# Editing a minibinder against a DUF4375 domain-containing protein

The target is a DUF4375 domain-containing protein from Myxococcota, possibly a single domain of it.

Target sequence: MGAVPEALVEAVVKDVSERLADPSYGQVAVGSFVAAQPHVARFLSAQGGALGGEGVVHAAFHGELIREALERHLGGPPKVASFRDLDATAGDGAMKRFAAEQPALASYLDSNVDDEALRELVAHVALAI

Starting binder sequence: MNLLVALLIFLVARGEISKEEMLEIVRDEGDEEIVREAEEAYERVKRIGLEEFARERRRRRRQ

The predicted pose of the binder on its target:
Amino acid sequence: MGAVPEALVEAVVKDVSERLADPSYGQVAVGSFVAAQPHVARFLSAQGGALGGEGVVHAAFHGELIREALERHLGGPPKVASFRDLDATAGDGAMKRFAAEQPALASYLDSNVDDEALRELVAHVALAI
Amino acid sequence: MNLLVALLIFLVARGEISKEEMLEIVRDEGDEEIVREAEEAYERVKRIGLEEFARERRRRRRQ
Repeated sequence: MGAVPEALVEAVVKDVSERLADPSYGQVAVGSFVAAQPHVARFLSAQGGALGGEGVVHAAFHGELIREALERHLGGPPKVASFRDLDATAGDGAMKRFAAEQPALASYLDSNVDDEALRELVAHVALAI
Repeated sequence: MNLLVALLIFLVARGEISKEEMLEIVRDEGDEEIVREAEEAYERVKRIGLEEFARERRRRRRQ
């Protein structure tokens, strides 16, 4: 699907940053992600043991930002990822693989997610979408 | 409402996880208030539906 341009990622980040002025936006973002990627969202909900509930929520939020960037880039929604898609992108080095395919989105994660485990989880999910 | 509860309630309402699965995840957080919030949100969503529940939260955010 080609790399999302840096300018597009920056536009999405700016739009999301402006939406965050609304205290209800977090709920809207996670709800949109669950609606668009129900299997990924279910997968994330099971990852709380290692990352805690806060980590799960942050993963869903970053997933929705990435999903929106992909949607704008594609001109339509990305595919609904299956559990098989998640299995296919699992494994160590997800962030490295993601950076090779989506350098601008990977840069976003690198800049905005300090926790390495969370960053790897979001990259894993993003590769499956 | 806590965002973890919001995420999980959306999953429950869509049939992706059960009420019991949601509560198990929330209990692992170790905060009884979050567990109570999840239980209350589940009962409210069951009674009025997810769409009306979401609308009520938006109307009350300034309160």

All structures and outcomes here are computed predictions, and none has been tested by experiment.

## L11I

In the binder's first helix, L11 rests against the target's V34, A41 and R42. What happens when it becomes its isomer, isoleucine?

Predicted affinity is lower than for the starting design, so leucine stays. The binder can no longer be placed reliably on the target, which leaves its new contacts unknown. Isoleucine branches closer to the backbone and may fit this hydrophobic patch less well.

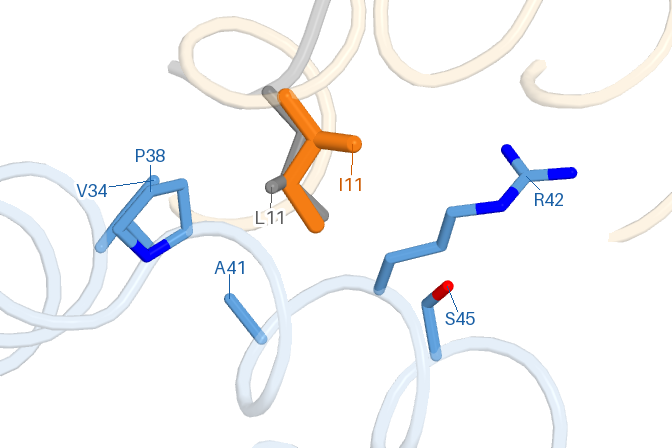
L11I, with the old side chain in gray, the new one in orange, and target residues V34, P38, A41, R42 and S45 in blue. Here and below, any dashes link polar atoms that lie close in one sampled model; the text counts only contacts that most of the models share.

## L11R

What if the same leucine, lying against target V34, A41 and R42, becomes arginine?

This design comes out behind in the prediction and is set aside. Its position on the target is uncertain, but a positive charge would probably be unwelcome among nonpolar side chains and beside the target's own positive R42.

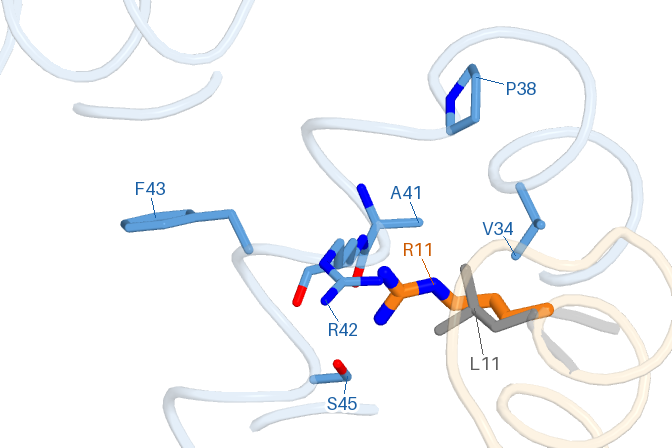
L11R laid onto the earlier design's pose, near target V34, A41, R42 and F43.

## L7W

One turn earlier in the helix, binder L7 touches target V30. How does tryptophan fare there?

It falls behind the starting design in the prediction, and L7 is retained. No dependable arrangement of the complex emerges. Tryptophan's rigid double ring may simply be more than the space can hold.

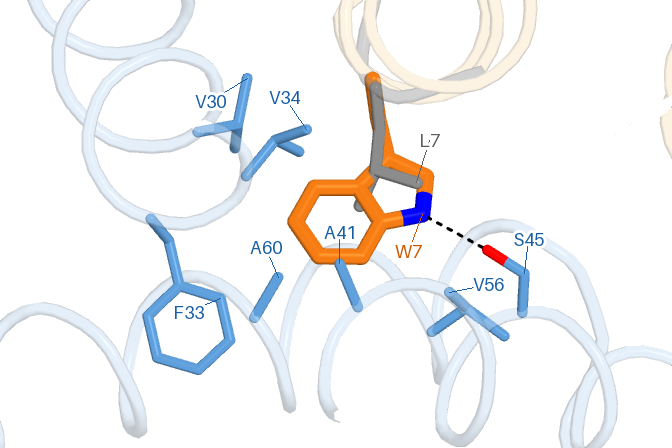
L7W among target residues including V30, F33, V34 and V56.

## E29Q

E29, in the binder's second helix, forms a hydrogen bond with the backbone of target G53. What does exchanging it for neutral glutamine do?

Predicted affinity is about the same, so the starting design remains the best design so far. Q29 also bonds to the G53 backbone, which suggests that this contact needs a polar group but no charge.

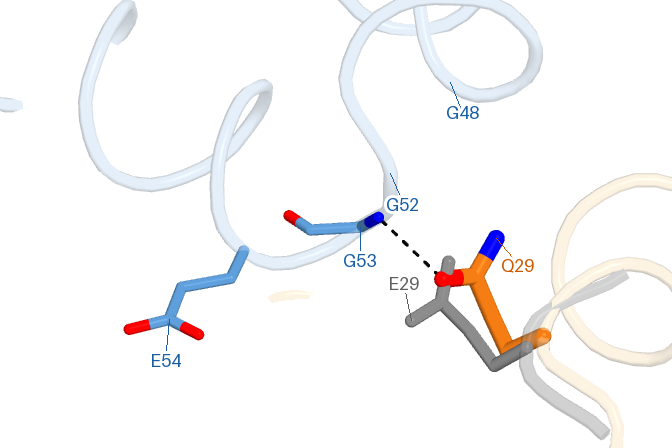
E29Q beside target G48, G52, G53 and E54.

## E21W

Also in the second helix, binder E21 makes a salt bridge with target R42. What follows when tryptophan takes its place?

The design comes out behind in the prediction, and the edit is dropped. The modelled complex is too uncertain to read contacts from. Tryptophan can stack against arginine, but it cannot supply an opposite charge, and losing that pairing is a plausible cost.

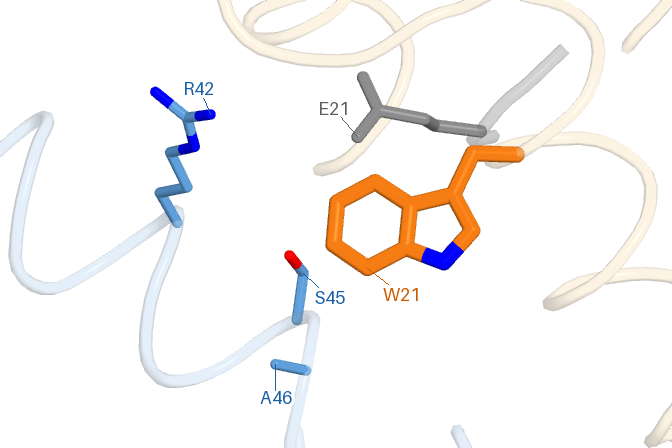
E21W with target R42, S45 and A46.

## L7A

Suppose binder L7, the leucine against target V30, is trimmed to alanine. How does the design compare?

Its predicted affinity is lower, so leucine stays. The binder again has no reliable placement. A lone methyl group probably cannot reach the target's hydrophobic surface and leaves a gap in the interface.

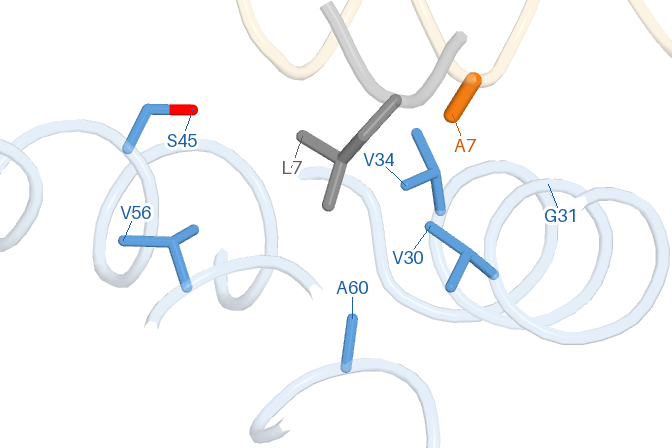
L7A facing target residues including V30, V34, V56 and A60.

## R57E

R57, in the binder's fourth helix, only grazes target Q27. What is the effect of reversing its charge with glutamate?

Predicted affinity is higher, and this becomes the best design so far. E57 itself still hardly meets Q27, but binder R61 gains a hydrogen bond to the backbone of target P23, and binder R62 gains a salt bridge with target D22. A negative charge may ease repulsion in this arginine-rich helix and help its end settle against the target.

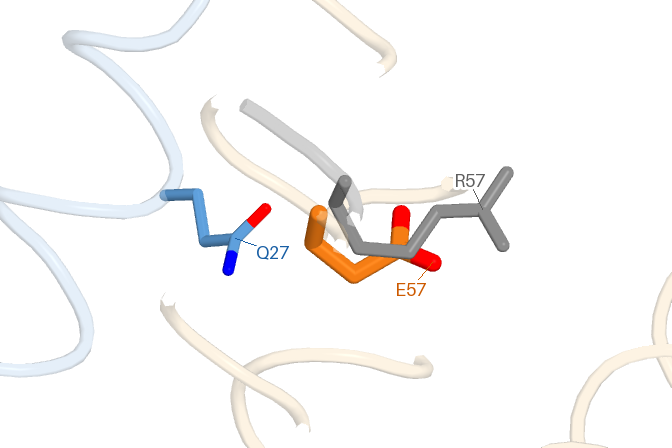
R57E next to target Q27.

## D28R

Binder D28 sits in the second helix and has no lasting contact with the target. What happens when it becomes arginine?

The design comes out ahead in the prediction, so D28R is carried forward with R57E. R28 makes no lasting contact either, and the salt bridge from binder R62 to target D22 disappears. The contacts do not explain the gain, though the edit might relieve charge repulsion within an acidic stretch of the binder.

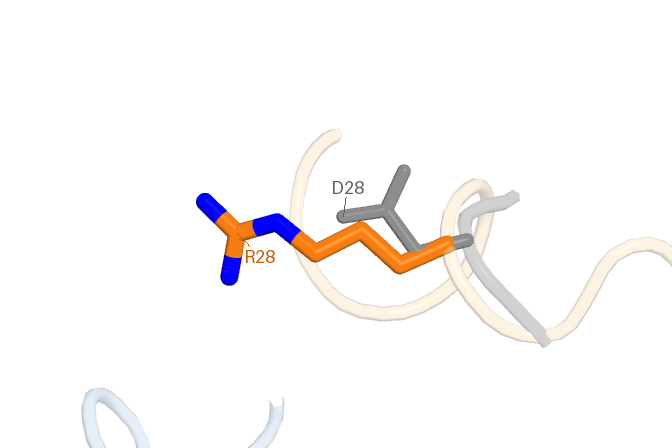
D28R, with no target residue near enough to be drawn.

## E16G

E16, in the loop after the binder's first helix, lies against target P38 and R42 and has a backbone hydrogen bond to R42. What if glycine removes its side chain?

Predicted affinity drops below that of the best design so far, and E16 is kept. The backbone bond survives, but the packing against both residues is gone, and binder R14 shifts from target P38 to A35. The lost surface and a floppier loop may both contribute.

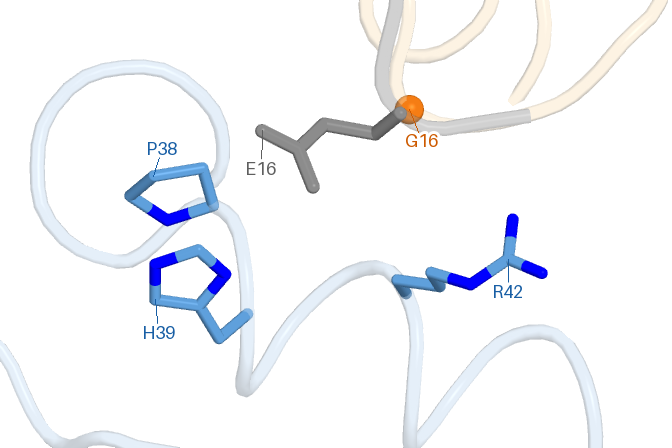
E16G alongside target P38, H39 and R42.

## A6Y

In the first helix, binder A6 scarcely reaches target Q27. How does tyrosine do in its place?

It comes out far ahead in the prediction and joins D28R+R57E in the best design so far. Y6 now lies against Q27, and the salt bridge between binder R62 and target D22 returns. The large ring probably covers surface that alanine leaves open, with a hydroxyl tip suited to polar surroundings.

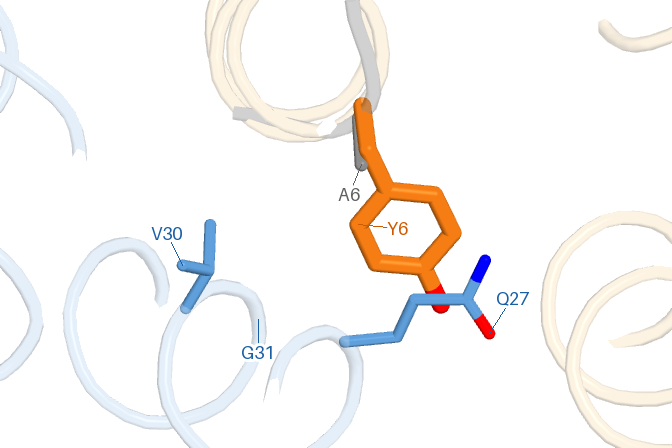
A6Y with target Q27, V30 and G31.

## L3F

Near the start of the first helix, binder L3 nestles against target G26, Q27 and V57. What does phenylalanine do here?

Predicted affinity is much lower, so L3 stays. F3 touches the same three residues, and its partners alone do not account for the loss. A flat, rigid ring may fit this spot less snugly than leucine's smaller, branched tip.

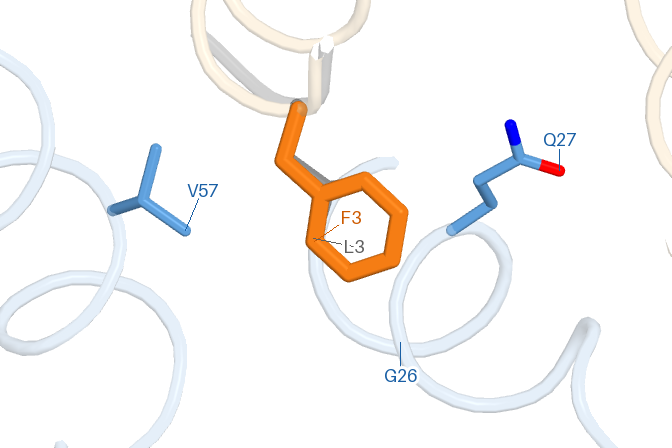
L3F against target G26, Q27 and V57.

## Y6F

Binder Y6 rests on target Q27. What happens when it becomes phenylalanine, the same ring without the hydroxyl?

The design lands far behind in the prediction, and tyrosine is retained. F6 still rests on Q27, so the benefit of tyrosine seems to depend on its hydroxyl. That group may suit a partly exposed, polar site, but no steady hydrogen bond from Y6 to the target appears to explain the difference.

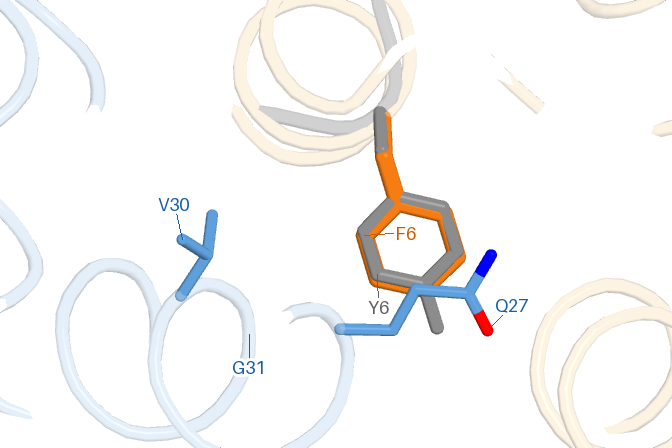
Y6F near target Q27, V30 and G31.

## L11V

Binder L11 spans target V34, A41 and R42. How does the shorter valine compare?

Its predicted affinity is far lower, and the edit is discarded. V11 reaches V34 and A41 but not R42. Binder E21 also loses its salt bridge with R42, while binder R58 picks up a contact with target V28. Leucine's reach may help hold R42 in place, and since isoleucine also falls behind, branching next to the backbone may be a further drawback.

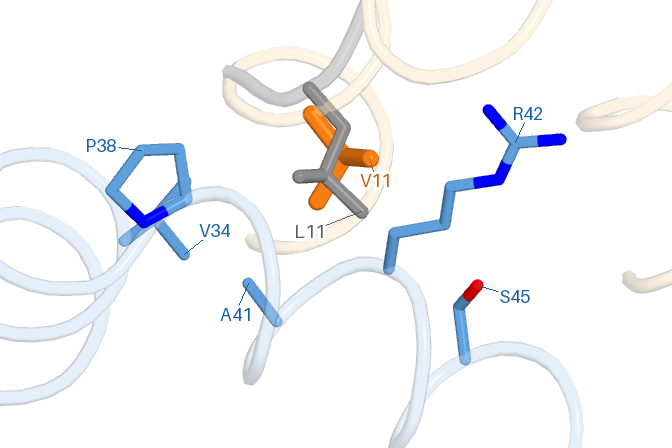
L11V with target V34, P38, A41, R42 and S45.

## L4Q

In the best design so far, L4 of the first helix touches target G53 and V56. What if it becomes glutamine?

The prediction puts this design behind, so L4 remains. Q4 keeps the contact with G53 but loses V56. A polar amide is probably a poorer partner than leucine for valine's hydrocarbon side chain.

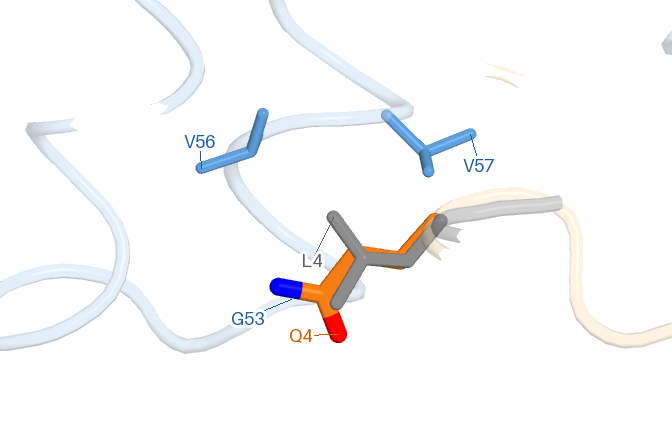
L4Q beside target G53, V56 and V57.

## R61A

R61, in the binder's fourth helix, lies against target P23 and S24 and hydrogen bonds to the P23 backbone. What comes of cutting it back to alanine?

Predicted affinity is higher, and R61A is carried forward with A6Y+D28R+R57E. A61 keeps only the contact with S24, while binder R58 gains a backbone hydrogen bond with target Q27. The smaller side chain may let the helix sit more comfortably, and it removes another positive charge from a crowded run of arginines.

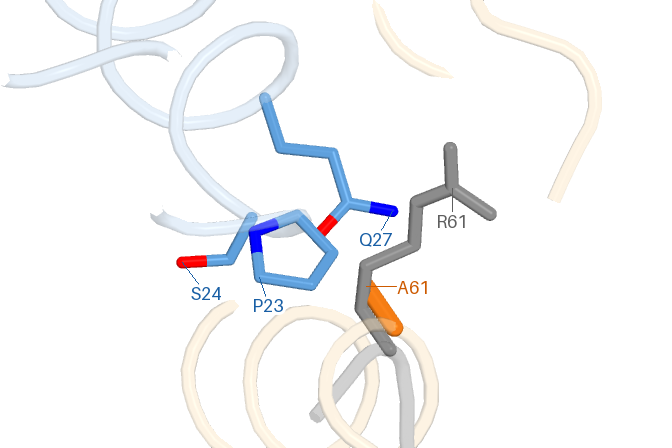
R61A with target P23, S24 and Q27.

## L7F

Binder L7 still has target V30 as its only steady partner. How does phenylalanine fare at this position?

The two designs come out about level in the prediction, so leucine is kept. F7 touches target V30, V34, A41, S45, V56 and A60. Binder L3 and Y6 also gain target V30, and binder L4 gains target V57, but the bond from binder R58 to target Q27 is lost. The site appears to have room for a single ring, with the extra packing perhaps offset by adjustments elsewhere.

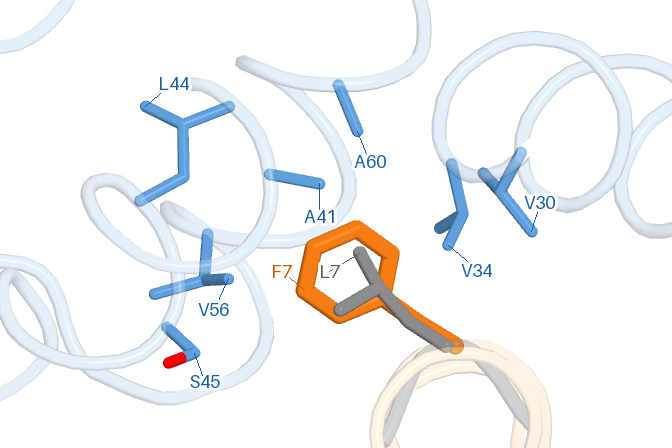
L7F among target residues including V30, V34, A41, S45, V56 and A60.

## E57M

Binder E57, in the fourth helix, just brushes target Q27. What does uncharged methionine do there?

Predicted affinity is essentially unchanged, and E57 stays. M57 makes similarly slight contact with Q27. This suggests that the earlier gain from R57E owes more to removing arginine than to adding a negative charge.

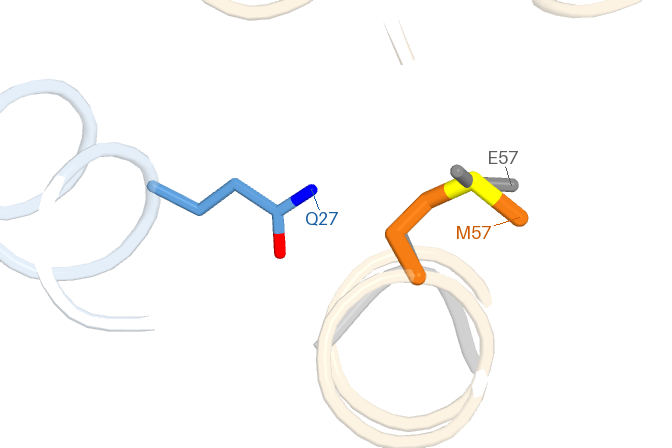
E57M next to target Q27.

## A6Y+D28R+R57E+R61A

Which design is best overall?

The one carrying A6Y+D28R+R57E+R61A, which comes out far ahead of the starting design in the prediction and has a confidently modelled interface.

Final binder sequence: MNLLVYLLIFLVARGEISKEEMLEIVRREGDEEIVREAEEAYERVKRIGLEEFAREERRRARQ

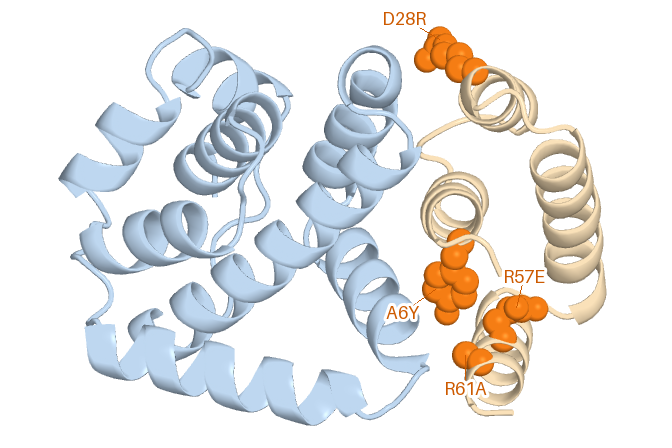
The whole final complex, with the target in pale blue, the binder in pale orange and the side chains of A6Y+D28R+R57E+R61A as orange spheres.

## What does this target want from a binder?

The predictions favor a largely hydrophobic first helix, with binder L3, L4, L7, F10 and L11 covering a target surface rich in valine and glycine. Shape matters as well as hydrophobicity. Leucine is preferred to phenylalanine at position 3, to glutamine at 4, and to isoleucine, valine or arginine at 11. Position 7 accepts leucine or phenylalanine, while alanine and tryptophan are best avoided. Position 6 favors tyrosine, hydroxyl included, against target Q27.

Around that core, the predictions favor keeping binder E16 and E21 beside target R42, and avoiding glycine at the former and tryptophan at the latter. Either glutamate or glutamine at binder position 29 can bond to the backbone of target G53.

At the binder's edges, they favor arginine over aspartate at 28, glutamate or methionine over arginine at 57, and alanine over arginine at 61, leaving binder R58 and R62 to reach target D22, S24, Q27 and V28. Adding contacts is an unreliable aim in itself: L7F touches more of the target without raising predicted affinity, whereas R61A raises it with a side chain that touches less.